The target is a DUF7793 domain-containing protein from Micrococcaceae, or possibly one domain of it. Its site combines a largely hydrophobic helical surface with neighboring loops and several positively charged side chains.

Target sequence: MDPFAASLRNGLLRLNWAPGIFVTYEIAVHAARTLEKIGGHQTLPILVNITGITGVDLDARAAMKAYRGFSRIAIVGDHPMGMVLSAFARQSAAPTVYFADEEAALYWIADQNDTMPTSSASFLGPPG

The starting minibinder, with 82 residues and three helices: QRVYSPEAKKFIDAFEKLVSPYFIKAFIKQGKSEKDAKKIVKRFFEDFPDDINDYYEDLKSKGKDPEKELKKLVKALKKMVQ

Here is the predicted structure of the unmutated complex.
Amino acid sequence: MDPFAASLRNGLLRLNWAPGIFVTYEIAVHAARTLEKIGGHQTLPILVNITGITGVDLDARAAMKAYRGFSRIAIVGDHPMGMVLSAFARQSAAPTVYFADEEAALYWIADQNDTMPTSSASFLGPPG
Amino acid sequence: QRVYSPEAKKFIDAFEKLVSPYFIKAFIKQGKSEKDAKKIVKRFFEDFPDDINDYYEDLKSKGKDPEKELKKLVKALKKMVQ
Repeated sequence: MDPFAASLRNGLLRLNWAPGIFVTYEIAVHAARTLEKIGGHQTLPILVNITGITGVDLDARAAMKAYRGFSRIAIVGDHPMGMVLSAFARQSAAPTVYFADEEAALYWIADQNDTMPTSSASFLGPPG
Repeated sequence: QRVYSPEAKKFIDAFEKLVSPYFIKAFIKQGKSEKDAKKIVKRFFEDFPDDINDYYEDLKSKGKDPEKELKKLVKALKKMVQ
């Protein structure tokens, strides 16, 4: 069973975790290597769908915080865990914002002015 | 094992108490039993007190009131899972 699906289209990386998965360190490393290969080792924006995950391994979380391969990280999912994980990501090098729906995430990724979305700005705070 | 300041410990505990009900509701909505949802959520908060502490310290470093910011986050979570 494939633990994730990764793709690149129009300069945007996408990562969809398999439904019900617990993201281990090994799975997170495999996903990161796949994304690097697909993206040609460029620093690109990414949209991550976390809707079905049950959690993230402590070591996987530490690796995600240290990773510098994305220009922007949009976390998408109809689940409170996404808001909380993006609040934890405030220390990451890349801007990280949670969205309830993909369309809002895509508009934010396309926005060259780094404008925070109005509906979610108060609980996340600005990066850095 | 990391030792947290008393203020940080209070914040970590409040964070778990206030956020847990919305995580549990979301996992139940996804088809988990209440028992399994509670187990998943308990593990999450056992694994990530360092992340909650880092969030607390980041808010303080930016001159924000951590208790007020937590209330804003909880309000947003409540709207999400209605």

All structures and outcomes here come from computation, not from experiment. Each design is compared with the parent sequence, meaning the best one so far.

## Design 1

Is Val19Ser + Phe27Met + Arg43Lys an improvement or a regression?

Prediction: A large regression. In the parent, Phe27 rests against target Thr54, His79 and Met81, Arg43 meets target Phe22, and Val19 grazes target Val84. The variant cannot be placed reliably, and no single substitution can be blamed.

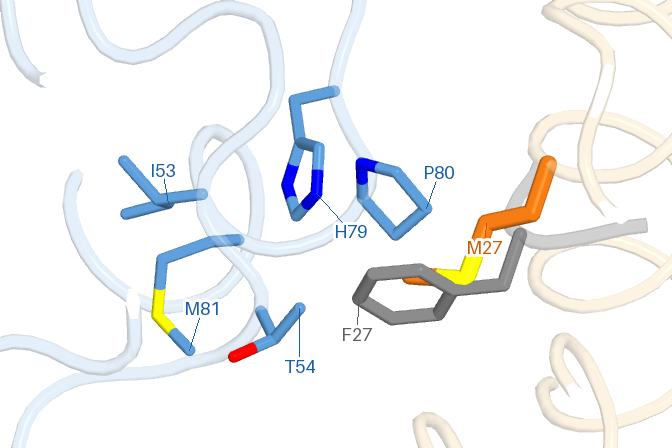
Phe27Met, with the old side chain gray, the new one orange, and target residues including Thr54, His79 and Met81 blue. Each close-up shows one of several predicted models, with close polar atoms joined by dashes; only those that persist from model to model count as bonds in the text.

## Design 2

Would Tyr22Phe + Phe27Ala be preferred for engaging the target?

Prediction: No, the parent is expected to bind far better. Alanine removes the ring at position 27, while Tyr22, which only brushes target Pro80, loses its hydroxyl. A cavity at 27 is plausible, but there is no dependable model of the complex to inspect.

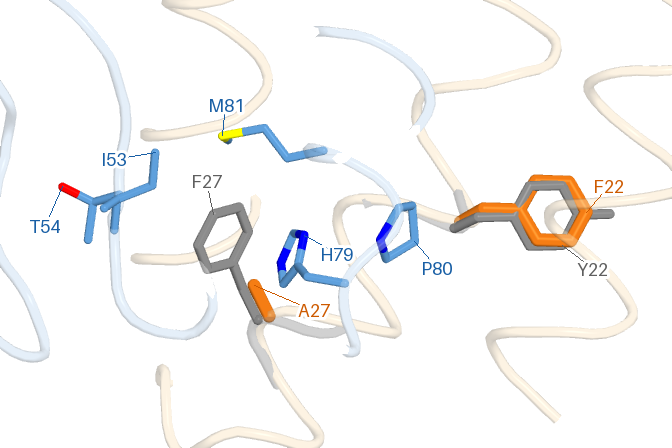
Tyr22Phe + Phe27Ala overlaid on the earlier pose, near target Thr54, His79, Pro80 and Met81.

## Design 3

Would Asp47Asn + Asp51Glu be a step backward?

Prediction: No, a step forward. The longer Glu51 keeps the salt bridges to target Arg61 and Lys65 and the contact with target Phe88, and now also packs against both basic side chains. Neutral Asn47 remains peripheral. Either substitution could be responsible, and both are carried forward.

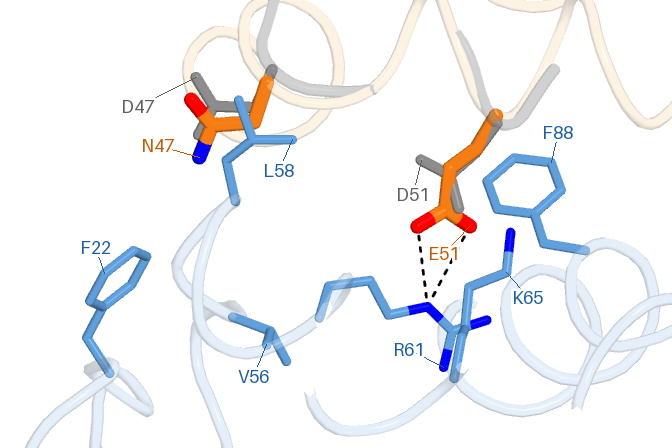
Asp47Asn + Asp51Glu with target Phe22, Val56, Leu58, Arg61, Lys65 and Phe88.

## Design 4

How does predicted binding shift, if at all, with Phe27Tyr + Ile52Thr + Leu77His?

Prediction: It shifts sharply downward, and no convincing complex emerges. All three substitutions add polarity at packing positions, including Ile52 against target Phe88 and Leu77 against target Pro80, Met83 and Val84. Burying polar groups may be costly, but their separate effects are unresolved here.

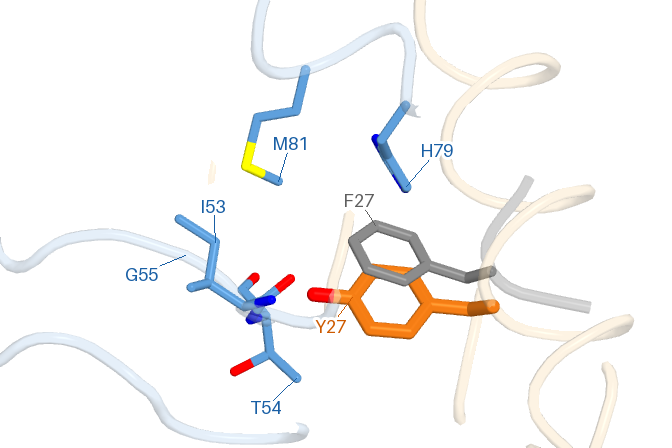
Phe27Tyr overlaid on the earlier pose, near target Ile53, Thr54, His79 and Met81.

## Design 5

Does Ile40Tyr + Arg43Val still hold onto the target as well as before?

Prediction: No, its computed hold is much weaker. In the parent, Ile40 lies against target Thr54 and Arg43 against target Phe22. Tyrosine may crowd the first contact, or valine fall short of the second, though the variant's placement is too uncertain to tell.

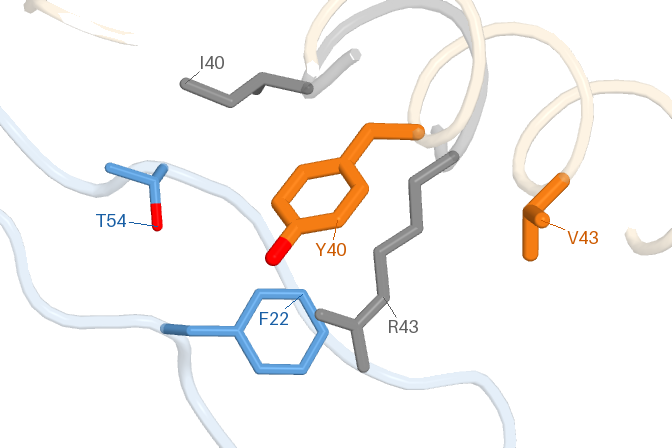
Ile40Tyr + Arg43Val with target Phe22 and Thr54.

## Design 6

Is Phe23Tyr + Glu51Tyr + Met80His an improvement or a regression?

Prediction: Neither; it performs on par. The binder shifts, and Tyr51 trades its salt bridges for new packing and a hydrogen bond to the backbone of target Val56, while binder Asp50 pairs with target Arg61. Tyr23 loses target Pro80 and Val84, and His80 retains only target Pro80. Gains and losses may cancel, and the parent stays.

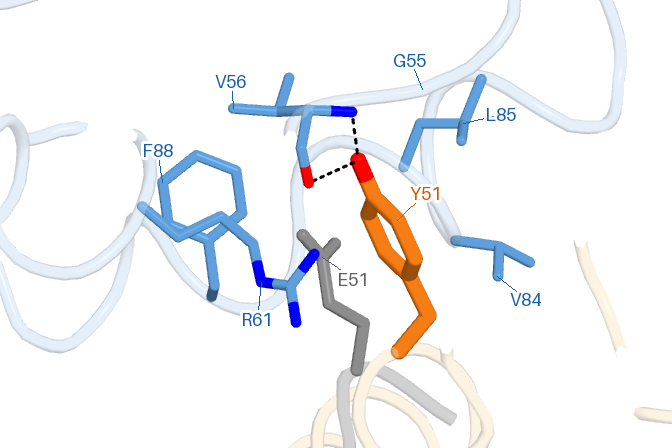
Glu51Tyr with the old binder overlaid on the new pose, near target Val56, Arg61 and Leu85.

## Design 7

Would Asn47Tyr + Glu51Met + Tyr55Leu be preferred over the parent sequence?

Prediction: No, the parent is strongly favored. Methionine cannot form Glu51's salt bridges, leucine replaces a ring lying against target Ala87 and Phe88, and position 47 gains bulk. Without a reliable bound structure, each remains only a possible cause.

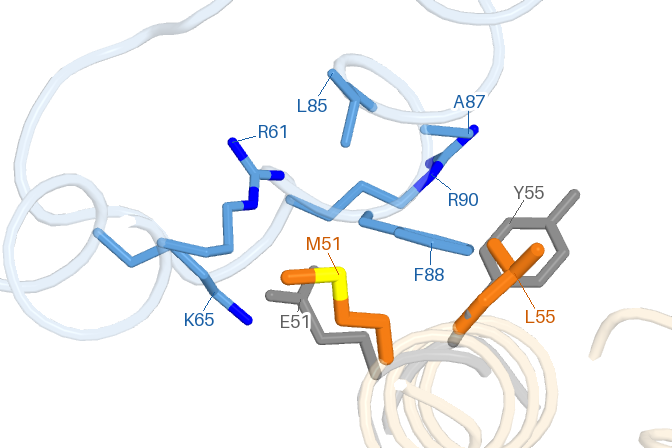
Glu51Met + Tyr55Leu overlaid on the earlier pose, near target Arg61, Lys65, Ala87 and Phe88.

## Design 8

Would Leu77Ile be a step backward for this binder?

Prediction: No, an advance. Leucine touches target Pro80, Met83 and Val84, whereas isoleucine here keeps only Pro80. Elsewhere, binder Phe23 gains packing and a backbone hydrogen bond with target His79, and binder Gln30 hydrogen-bonds to target Asp78. Branching nearer the backbone may let the binder settle against this loop. Ile77 is kept.

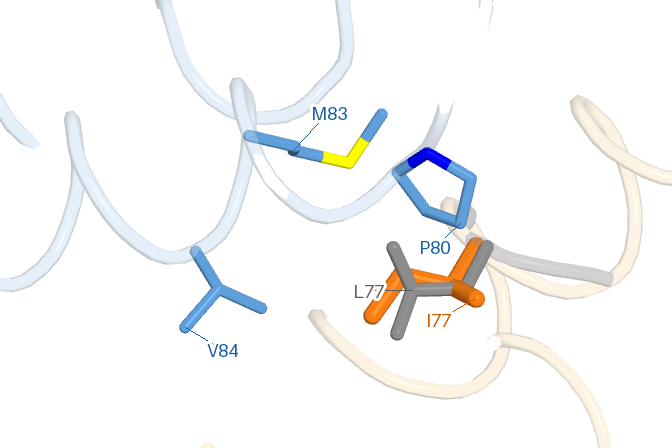
Leu77Ile with target Pro80, Met83 and Val84.

## Design 9

How does modelled binding shift, if at all, with Ile52Thr?

Prediction: It shifts upward. Both isoleucine and the smaller, more polar threonine sit against target Phe88, so the contacts do not explain the gain. Thr52 joins the parent sequence. It also appears in Design 4, showing that a losing combination can contain a substitution that helps in another setting.

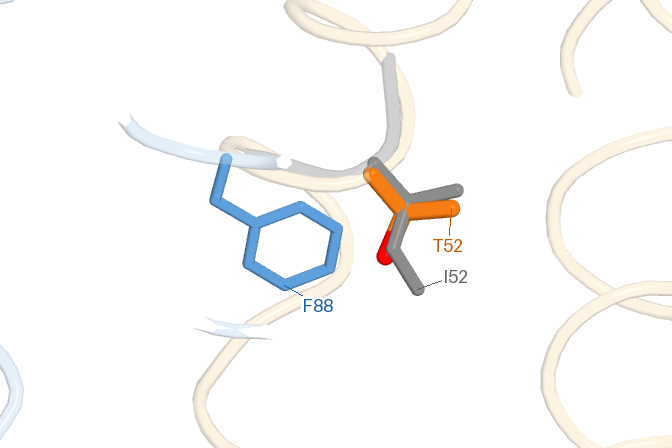
Ile52Thr beside target Phe88.

## Design 10

Does the Phe27Tyr variant hold on as well as its parent?

Prediction: No, it is expected to hold less well. Tyrosine hydrogen-bonds to the backbone of target Ile53 and still meets target His79, but loses target Thr54 and Met81. The new bond apparently does not repay the lost packing.

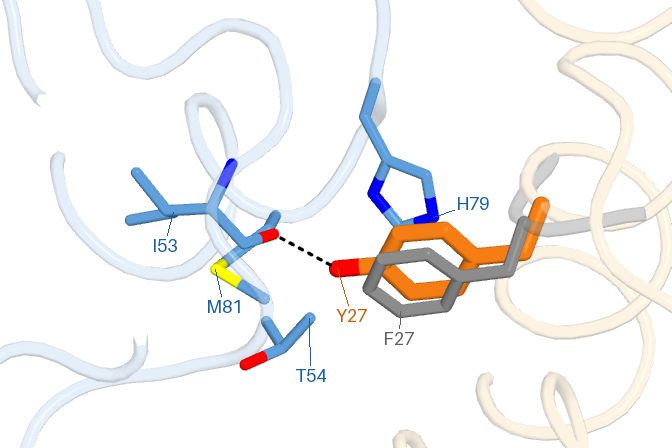
Phe27Tyr with target Ile53, Thr54, His79 and Met81.

## Design 11

Is Met80Leu an improvement or a regression?

Prediction: Neither; the two are about level. Leucine preserves contact with target Pro80, Met83 and Tyr98 while giving up target Asp78 and His79, suggesting that the more hydrophobic contacts suffice here. The parent keeps Met80.

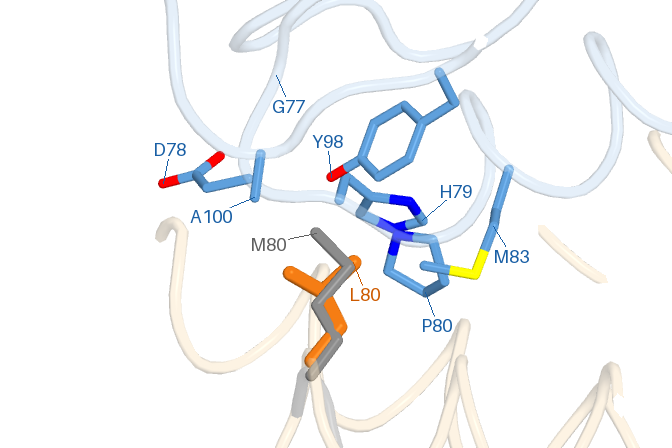
Met80Leu with target Asp78, His79, Pro80, Met83 and Tyr98.

## Design 12

Would Lys62Asp be preferred for engaging the target?

Prediction: No; neither version is computed to bind appreciably better. Lysine puts a positive charge near target Arg90, and aspartate turns that into a salt bridge. Competition from water may make the pairing worth little. Lys62 remains.

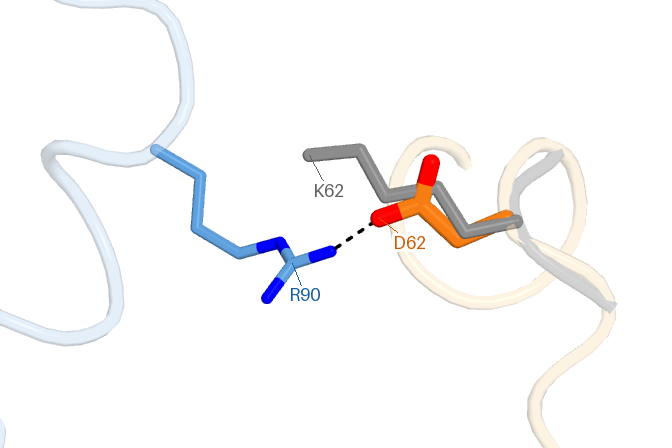
Lys62Asp beside target Arg90.

## Design 13

Would Ala26Gly + Lys32Tyr + Glu51Asp be a step backward?

Prediction: No, a step forward. Gly26 gives up alanine's packing against target His79 and Pro80, Tyr32 only skims the target, and the shorter Asp51 retains both salt bridges. Binder Phe48 gains target Val56 and Phe88, and binder Asp54 pairs with target Lys65, although binder Gln30 loses its hydrogen bond and Tyr55 leaves target Phe88. The gain may come from helix 2 seating differently. No substitution is isolated, and all three are carried forward.

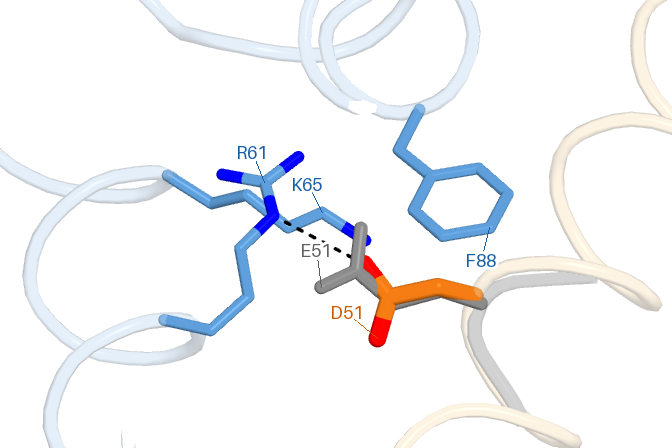
Glu51Asp with target Arg61, Lys65 and Phe88.

## Design 14

Which way, if any, does predicted binding move with Phe27Gln?

Prediction: Steeply downward. Glutamine only grazes target Ile53, His79 and Met81, and binder Phe23 loses its backbone hydrogen bond. A flexible polar chain seems a poor replacement for the broad, nonpolar face of phenylalanine.

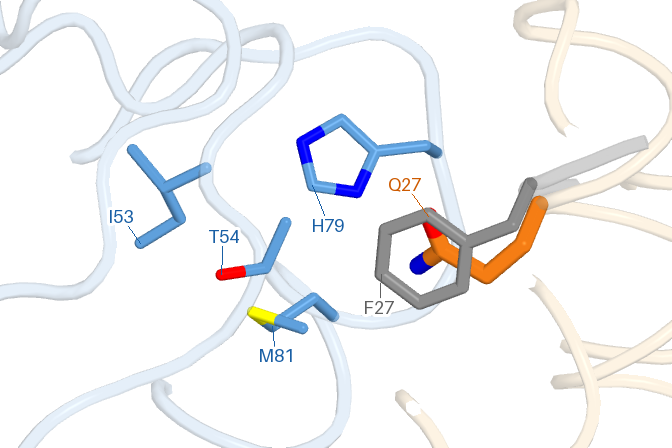
Phe27Gln with target Ile53, Thr54, His79 and Met81.

## Design 15

Does Val3Ile hold onto the target as well as before?

Prediction: Yes, about as well in the model. Position 3 lies in a binder loop where neither side chain makes lasting contact with the target, which probably explains the indifference. Val3 stays.

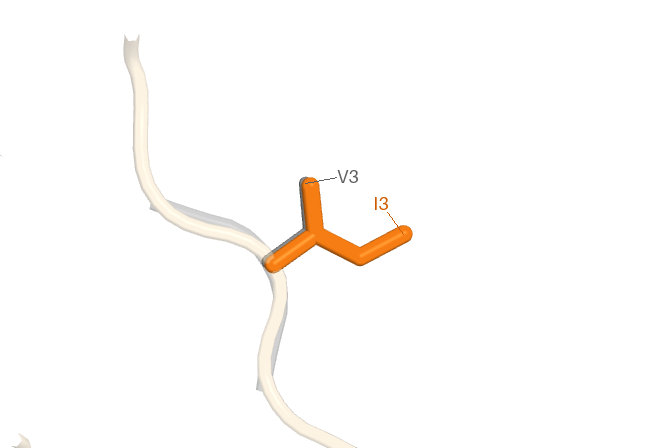
Val3Ile, with no target residue near enough to draw.

## Design 16

Is Phe23Met + Arg43Asp + Asn47Asp an improvement or a regression?

Prediction: A regression. Met23 keeps target His79 and Met81 but loses target Pro80 and Val84. Asp43 no longer reaches target Phe22, and Asp47 remains marginal. Reduced packing is a likely cause, though it cannot be assigned to one substitution.

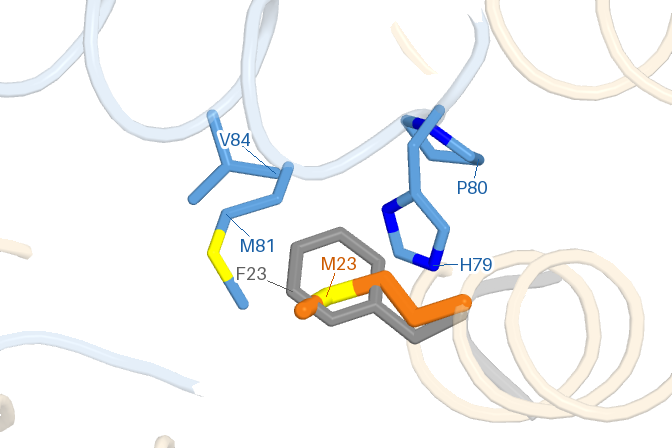
Phe23Met with target His79, Pro80, Met81 and Val84.

## Design 17

Would Phe27Asp be preferred over the parent sequence?

Prediction: No, the parent is expected to bind far better. Aspartate hydrogen-bonds to target His79, but the ring's packing disappears, and binder Phe23 loses target Pro80 and Val84. Again, polar bonds seem unable to replace nonpolar contact here.

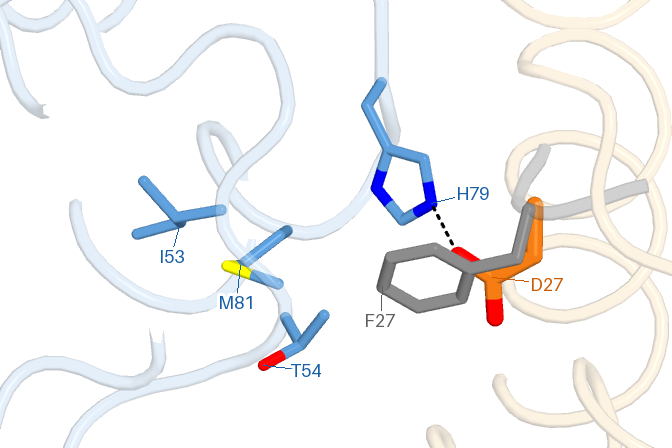
Phe27Asp with target Ile53, Thr54, His79 and Met81.

## Design 18

Would Gly26Tyr be a step backward?

Prediction: Yes, computed binding worsens. Tyrosine packs against target His79 and Pro80, where glycine makes little contact. However, binder Phe23 loses its packing and hydrogen bond with target His79, and binder Asp54 loses its salt bridge. The added bulk may displace more useful interactions.

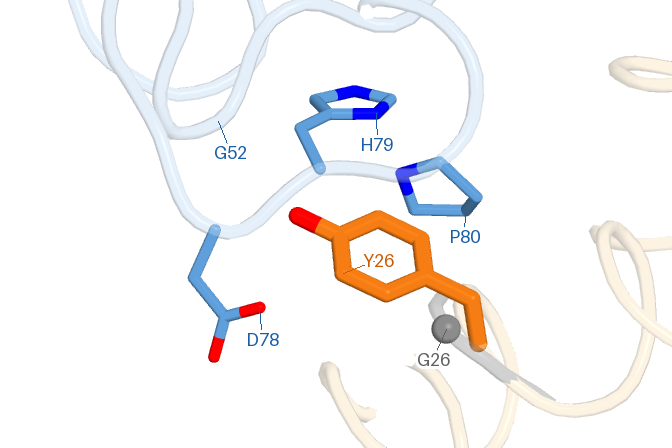
Gly26Tyr with target Gly52, Asp78, His79 and Pro80.

## What the target wants

The best overall is Design 13, predicted to bind far better than the start and modelled with a confident interface. Its net changes are Ala26Gly + Lys32Tyr + Asp47Asn + Ile52Thr + Leu77Ile.

Final sequence: QRVYSPEAKKFIDAFEKLVSPYFIKGFIKQGYSEKDAKKIVKRFFENFPDDTNDYYEDLKSKGKDPEKELKKLVKAIKKMVQ

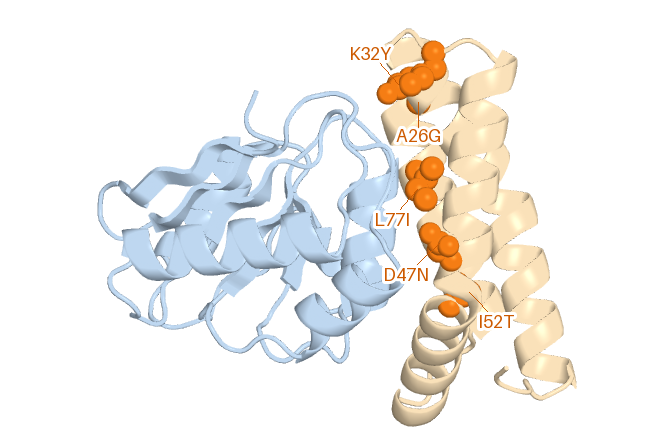
The final complex, with the target pale blue, the binder pale orange, and side chains that differ from the start as orange spheres.

The predictions favor an aromatic center. Binder Phe27 covers target Thr54, His79 and Met81, and every design replacing it fares worse. Binder Phe23 packs along target His79 to Met81 and Val84, while binder Phe15, Phe44 and Phe48 gather around target Phe88. Alongside, binder Ile40 and Arg43 meet target Thr54 and Phe22, respectively.

Around that center, the favored designs offer acidic side chains: aspartate or glutamate at 51 for target Arg61 and Lys65, supported by Asp54, and Asp58 for target Arg90. Threonine is preferred to isoleucine at binder position 52, and isoleucine to leucine at 77, while either methionine or leucine serves at 80.

The predictions discourage polar groups at 27 and bulk at 26, and they favor preserving the aromatic packing over trading it for a new hydrogen bond.